# Designing a minibinder for a CENP-V/GFA domain-containing protein

The target is a CENP-V/GFA domain-containing protein from Gammaproteobacteria, possibly a single domain of it: MHKGSCLCGAVSFRLRTEPKAVSNCHCRMCQKQHGAAFATYASLPKADLEYVSGQEQLTSYYSSEGVVRKFCSICGSNIEWSGSKKFPDWVSIAVASLDTRFDPKSVKDIHLESRACWLQKNEGQVGSDYT

The starting design is a minibinder of 94 residues: QYSLRRAVRLLREIGFESEDDIIIVEDDLFIYAEFAEDDEEPFREGKRYLLAVMREKGVDLSREESERAAEYIMRVVLESGAVGEFSAEFRALQ

Folding the sequences together gives this model.
Amino acid sequence: MHKGSCLCGAVSFRLRTEPKAVSNCHCRMCQKQHGAAFATYASLPKADLEYVSGQEQLTSYYSSEGVVRKFCSICGSNIEWSGSKKFPDWVSIAVASLDTRFDPKSVKDIHLESRACWLQKNEGQVGSDYT
Amino acid sequence: QYSLRRAVRLLREIGFESEDDIIIVEDDLFIYAEFAEDDEEPFREGKRYLLAVMREKGVDLSREESERAAEYIMRVVLESGAVGEFSAEFRALQ
Repeated sequence: MHKGSCLCGAVSFRLRTEPKAVSNCHCRMCQKQHGAAFATYASLPKADLEYVSGQEQLTSYYSSEGVVRKFCSICGSNIEWSGSKKFPDWVSIAVASLDTRFDPKSVKDIHLESRACWLQKNEGQVGSDYT
Repeated sequence: QYSLRRAVRLLREIGFESEDDIIIVEDDLFIYAEFAEDDEEPFREGKRYLLAVMREKGVDLSREESERAAEYIMRVVLESGAVGEFSAEFRALQ
């Protein structure tokens, strides 16, 4: 259904089902890992994420107990987040790594208390609706 | 043991009446649970989220009833282990 890849193309994957639970995570770990104001993830069953090529190029970073963040060892593109103890059969993919059009019904901003200050200035909004 | 059917009924009582509403709330609560930084965060954020929605919709429940409903719903989210369970149960109840 969906296809995705890293920047250099060495890692490629397919999603067999439509990913759900789309979020913008504004936490400091996501900011640092992605070099961005936030990271956008969508969740799906692990069984529905299929690596077509280059899975062996993924480097795993264990950012907290049980949590694994995977990225391409060649180009650094972030691909997946996994290891939730609460939902061990689920994985989240970096939506920006999708090569096919993805139009989620809704996107939830989380950890807005850590929101990057430059993002607020660029949007012209500061407010409680982010909390 | 927590009941999926009861959680969906509670969601309907607090104002989530359409299948689209159920899908969105389930996704949002799953996100709070999936990306939680501590064990209390899902309950704290899930309760805050649901109470805000109840206020917006003008739900006629006491604070205690609202908090008990929110806690019950979040415990069902954590126990279900999957997204899509609420929407499937909502369809089954129609």

The site spans several target strands and their neighbouring loops. It mixes aromatic and aliphatic residues (Ala21, Tyr41, Trp81, Phe87, Trp90, Ile110) with serines (Ser23, Ser43, Ser84, Ser92) and lysines (Lys20, Lys86, Lys105, Lys108). The binder meets it mainly through helix 2, with further contacts from helices 4 and 5.

Every structure and outcome here comes from computed predictions of the interface, and no affinity has been measured. Each round makes one replacement in the current lead, the best design so far, and is judged against it.

1. What happens with Ile31Thr, where the binder's isoleucine in helix 2 lies against target Ala21, Ser23, Lys108 and Ile110? The replacement is predicted to weaken binding greatly, and the starting design remains the current lead. The variant cannot be placed reliably on the target, so its contacts are unknown. Threonine is branched like isoleucine but smaller and polar, and probably covers this largely nonpolar patch poorly.

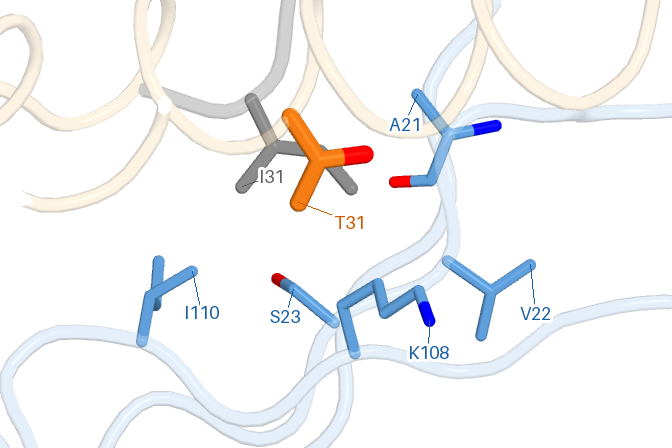
Ile31Thr beside target Ala21, Ser23, Lys108 and Ile110, with the old side chain in gray, the new one in orange and target residues in blue. Throughout, dashed lines are the polar contacts of just the one model drawn; a bond that most other predictions lack is treated as absent in the text.

2. Binder Phe30, also in helix 2, touches target Ala21, Ser43, Phe87 and Trp90, so how does Phe30Leu fare? Predicted binding weakens, and phenylalanine stays. Leucine reaches only Phe87, and binder Glu34 loses its contact with target Trp81. Both side chains are hydrophobic, which suggests that the breadth of the flat ring is what lets it span this surface.

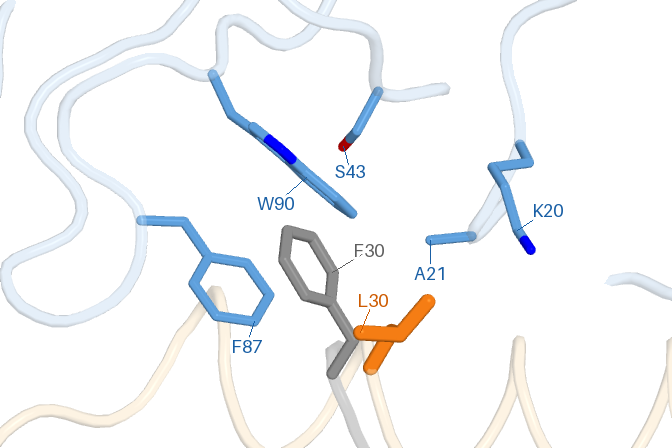
Phe30Leu with target Ala21, Ser43, Phe87 and Trp90.

3. What does Glu34Gln do, given that this helix 2 glutamate hydrogen-bonds to target Ser43 and Ser92 and rests against Trp81? It is predicted to leave binding about the same and is not carried forward. Glutamine keeps those contacts and adds a backbone hydrogen bond to target Ser84, while binder Ile23 comes against target Lys105. The negative charge seems dispensable, since a neutral side chain of similar shape does as well.

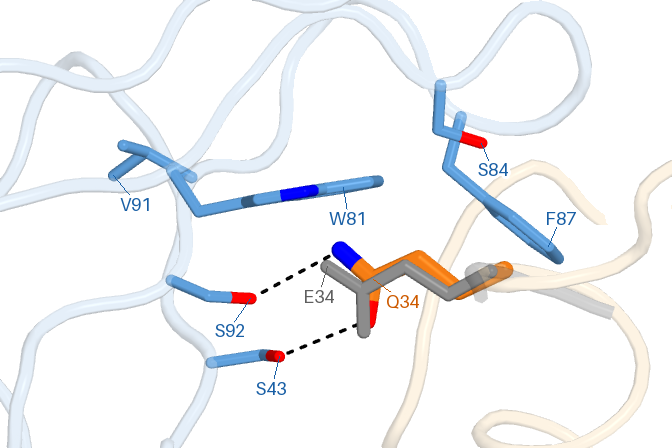
Glu34Gln among target Ser43, Trp81, Ser84 and Ser92.

4. How does the design respond to Phe35Val, which replaces a helix 2 ring set against target Tyr41, Trp81 and Ile110? The change is predicted to weaken binding, so it is dropped. Valine retains only the contact with Ile110. It is probably too short to reach the target's aromatic side chains.

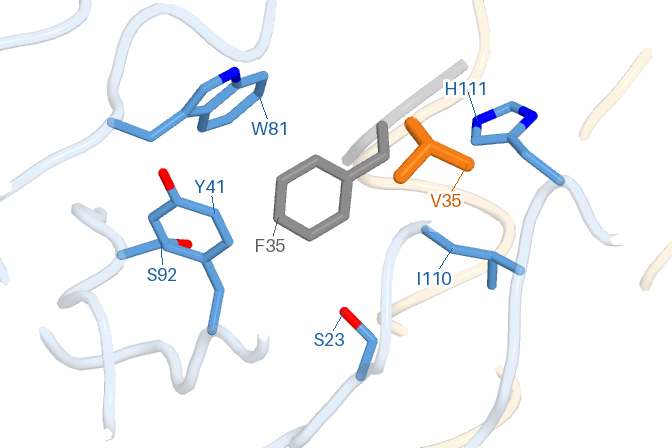
Phe35Val near target Tyr41, Trp81 and Ile110.

5. And what of Phe35Ala, at the same ring facing target Tyr41, Trp81 and Ile110? Binding is again predicted to weaken, and the current lead is unchanged. Alanine merely grazes target Ile110 and His111. Together with the valine result, this suggests that binder position 35 needs enough bulk to fill the space between helix and target.

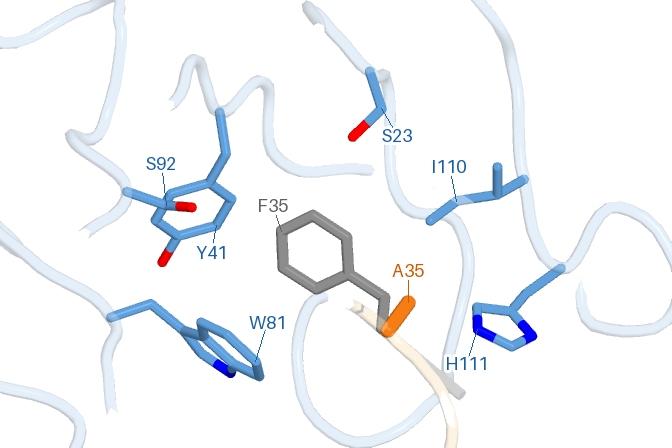
Phe35Ala with target Tyr41, Trp81, Ile110 and His111.

6. What follows from Arg48His, at a helix 3 arginine with no lasting contact to the target? Predicted binding hardly changes, and arginine is retained. Histidine finds no consistent partner either, so the position probably lies outside the working interface.

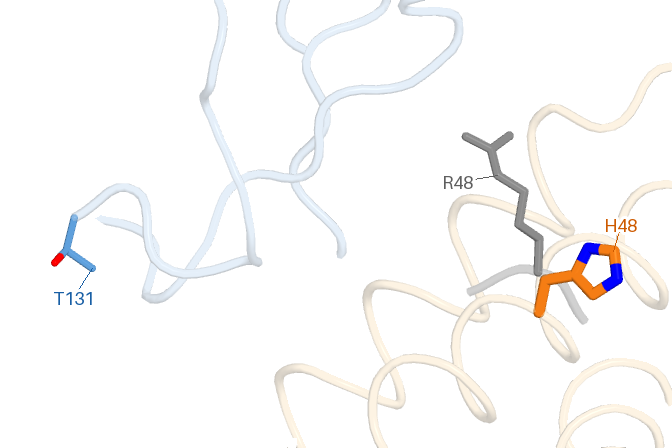
Arg48His shown with target Thr131.

7. Binder Asp39 in helix 3 only brushes target Lys86, so what is the effect of Asp39Gln? The replacement is predicted to weaken binding and is set aside. Glutamine brushes Lys86 just as lightly, so the contacts do not explain the result. One possibility is the loss of a longer-range attraction between the acid and the lysine.

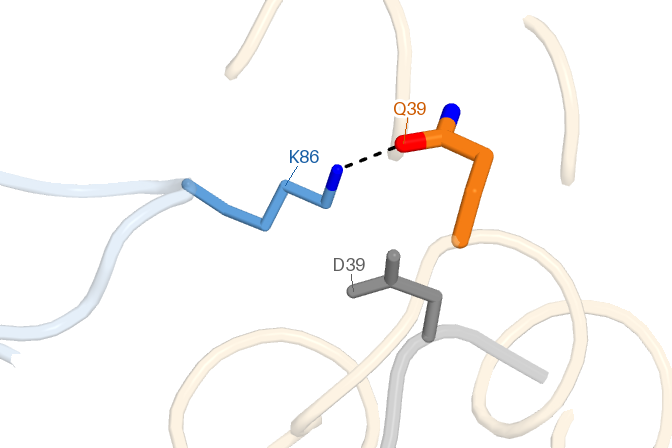
Asp39Gln next to target Lys86.

8. What comes of Glu34Met, at the glutamate that hydrogen-bonds to target Ser43 and Ser92 and leans on Trp81? It is predicted to strengthen binding, and the variant becomes the current lead. Methionine gives up those hydrogen bonds but nestles against target Trp81, Ser84, Phe87, Trp90 and Val91, with a backbone hydrogen bond to Ser84. Glutamine makes that backbone bond without benefit, so the gain more likely comes from fitting a long, flexible, nonpolar side chain among the aromatic rings.

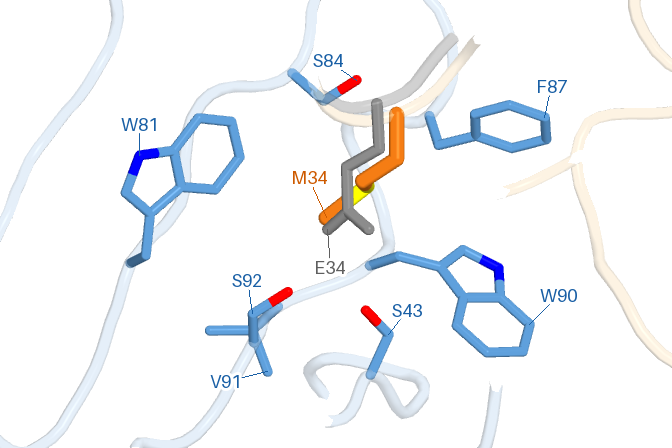
Glu34Met among target Trp81, Ser84, Phe87, Trp90 and Val91.

9. In the current lead, Ile23 of helix 2 lies along target Lys105, so how does Ile23Glu turn out? Weaker binding is predicted, and isoleucine stays. The glutamate only skims target Lys20. Binder Asp27 gains packing and a salt bridge with Lys20, and binder Asp28 gains a hydrogen bond to target Ser106. However, the binder loses Asp20's salt bridge to target Lys105, Ile24's contact with target Ser106 and Asp27's hydrogen bond to the backbone of target Ala21. Another acid in this already acidic stretch may rearrange the contacts at a net cost, despite the nearby lysines.

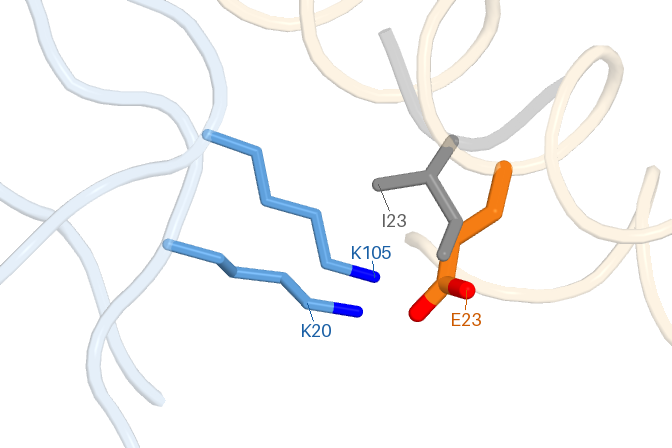
Ile23Glu with target Lys20 and Lys105.

10. What does Phe35Tyr bring, now that the binder's ring contacts target Trp81, Ser92 and Ile110? Binding is predicted to strengthen, and Tyr35 joins Met34 in the current lead. Tyrosine stays against Trp81 and hydrogen-bonds to Ser92, though it no longer rests on Ile110. Binder Glu37 also gains a backbone hydrogen bond to target Lys85. The likely advantage is that the ring keeps its aromatic partner while the hydroxyl satisfies a serine that Glu34 once bonded.

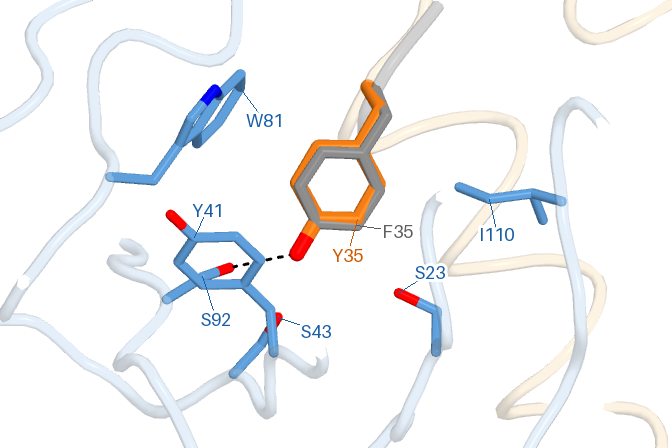
Phe35Tyr beside target Tyr41, Trp81, Ser92 and Ile110.

11. How does Tyr35Ala compare with the tyrosine, which sits against target Trp81 and hydrogen-bonds to Ser92? It is predicted to weaken binding sharply and is discarded. Alanine scarcely reaches target Ile110, and the binder shifts on the target. Binder Asp27 now touches target Lys20, and binder Asp28 bonds to target Ser106 and Lys108, while binder Asp20, Ile23 and Ile24 lose their contacts around target Lys105 and Ser106. The ring appears to anchor the helix in a way that the new contacts cannot replace.

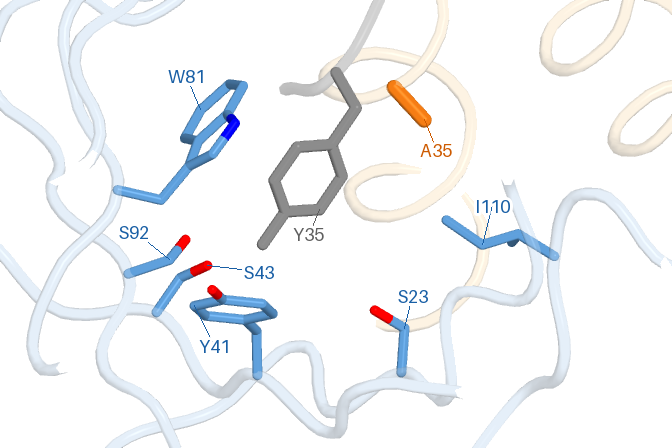
Tyr35Ala with target Tyr41, Trp81, Ser92 and Ile110.

12. What is the result of Glu37Met, at a binder loop residue that makes a backbone hydrogen bond to target Lys85? Predicted binding stays roughly level, and the current lead keeps its glutamate. Methionine makes no persistent contact with the target. Neither the charge nor that backbone bond seems to contribute much in this design.

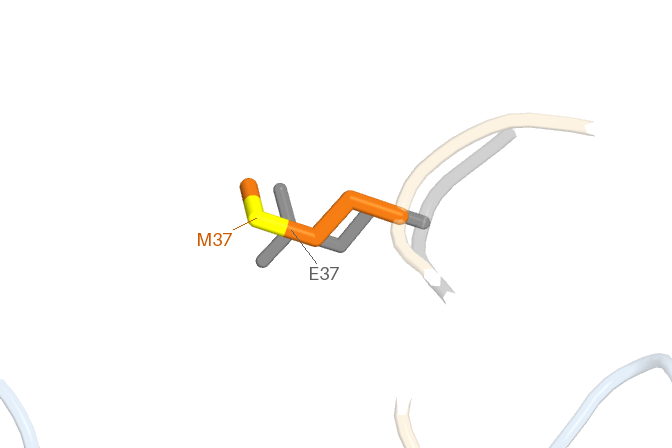
Glu37Met, with no target residue near enough to be drawn.

13. Binder Gly84 in helix 5 makes only glancing contact with target Lys20, so what happens with Gly84Leu? The replacement is predicted to strengthen binding and is carried forward with Met34 and Tyr35. Leucine settles against target Phe87 and Trp90, and binder Leu78 gains a backbone hydrogen bond to target Lys86. Binder Ile23, Ile24 and Ala33 lose their respective contacts with target Lys105, Ser106 and Phe87. Covering the aromatic patch from a second helix probably outweighs those losses, and leucine may also steady the helix better than glycine does.

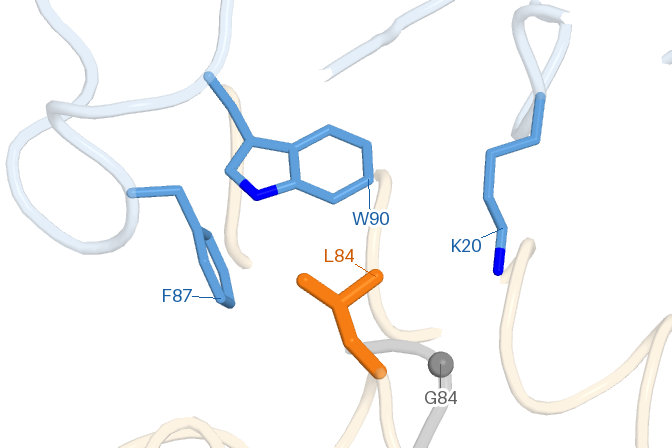
Gly84Leu with target Lys20, Phe87 and Trp90, the old binder laid onto the new pose.

14. Where does Tyr35Val lead, when the tyrosine touches target Trp81 and Ser92 and hydrogen-bonds to the latter? Much weaker binding is predicted, so tyrosine remains. Valine contacts only target Ile110, as it does in round 4. A small hydrophobic side chain apparently cannot stand in for the ring and its hydroxyl.

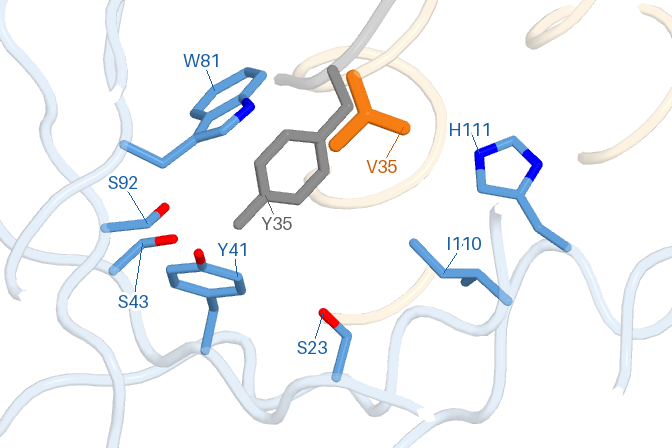
Tyr35Val near target Trp81, Ser92 and Ile110.

15. What about Met34Val, where the methionine lies among target Trp81, Ser84, Phe87, Trp90 and Val91 and makes a backbone hydrogen bond to Ser84? This is predicted to weaken binding severely, and methionine is kept. No trustworthy bound arrangement emerges from which to read new contacts. Glutamate and glutamine are both accommodated here in earlier designs, so reach probably matters as well as nonpolar character. Valine is short and branches close to the backbone, which also suits a helix less well.

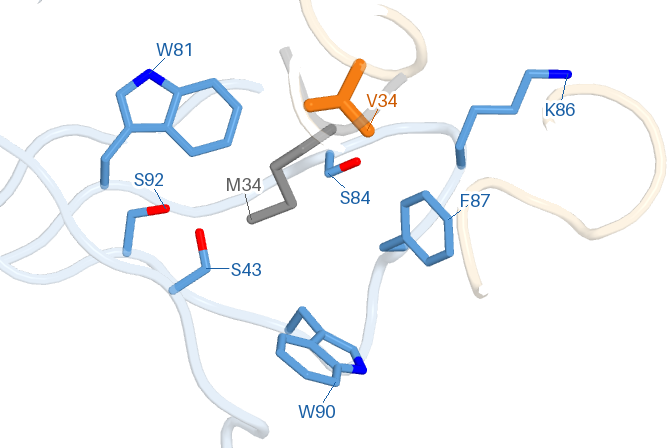
Met34Val with target Trp81, Ser84, Phe87 and Trp90, the variant laid onto the earlier design's pose.

16. How does Ile31Met fare in place of the isoleucine that meets target Ala21, Ser23, Lys108 and Ile110? It is predicted to weaken binding, and the current lead stands. Methionine keeps Ala21 and Ser23 but loses Lys108 and Ile110, while binder Asp27 gains a contact with target Lys20. Taken with the threonine result, this suggests that the position depends on both isoleucine's branched shape and its nonpolar bulk.

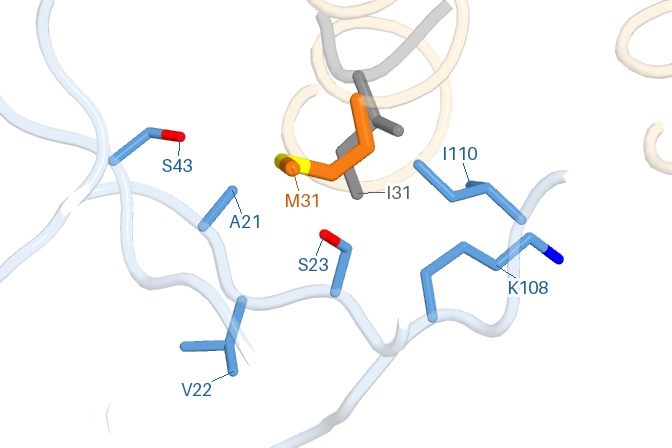
Ile31Met beside target Ala21, Ser23, Lys108 and Ile110.

The best design overall comes from round 13 and carries Glu34Met, Phe35Tyr and Gly84Leu. It is predicted to bind far more strongly than the starting design, and its interface is modelled with confidence.

Its sequence is: QYSLRRAVRLLREIGFESEDDIIIVEDDLFIYAMYAEDDEEPFREGKRYLLAVMREKGVDLSREESERAAEYIMRVVLESGAVLEFSAEFRALQ

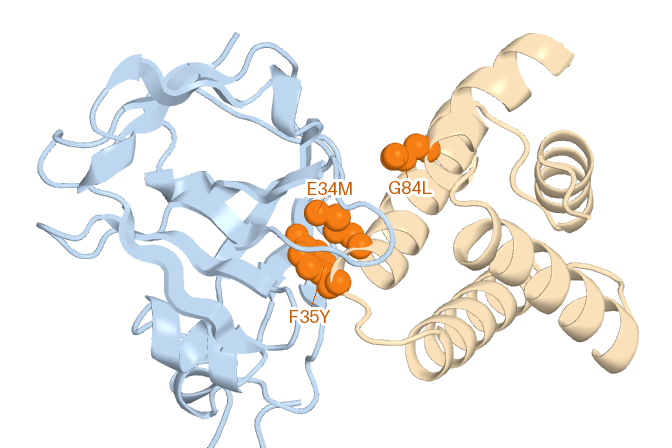
The whole final complex, with the target in pale blue, the binder in pale orange and the side chains that differ from the start as orange spheres.

Against this target, the predictions favor a binder whose helix 2 presents large, well-fitted side chains at positions 30, 31, 34 and 35. Position 30 suits a phenylalanine spanning target Ala21, Ser43, Phe87 and Trp90, and position 31 an isoleucine reaching from target Ala21 and Ser23 to Lys108 and Ile110. Position 34 does best with a long, nonpolar methionine among target Trp81, Phe87 and Trp90. Position 35 favors an aromatic ring against target Trp81, preferably a tyrosine that can also hydrogen-bond to Ser92. From helix 5, a leucine at position 84 adds cover for target Phe87 and Trp90.

Polar contacts surround this core in the final model. Binder Glu26 and Asp27 form salt bridges with target Lys20, binder Asp39 forms one with target Lys86, and binder Tyr32 hydrogen-bonds to target Lys108. Of these positions only 39 is tested, and aspartate is preferred there to glutamine. The replacements tried at binder positions 37 and 48 make little difference. The predictions argue against trading the rings at 30 and 35 for smaller aliphatic side chains, putting valine at 34, exchanging Ile31 for threonine or methionine, and adding an acid at 23.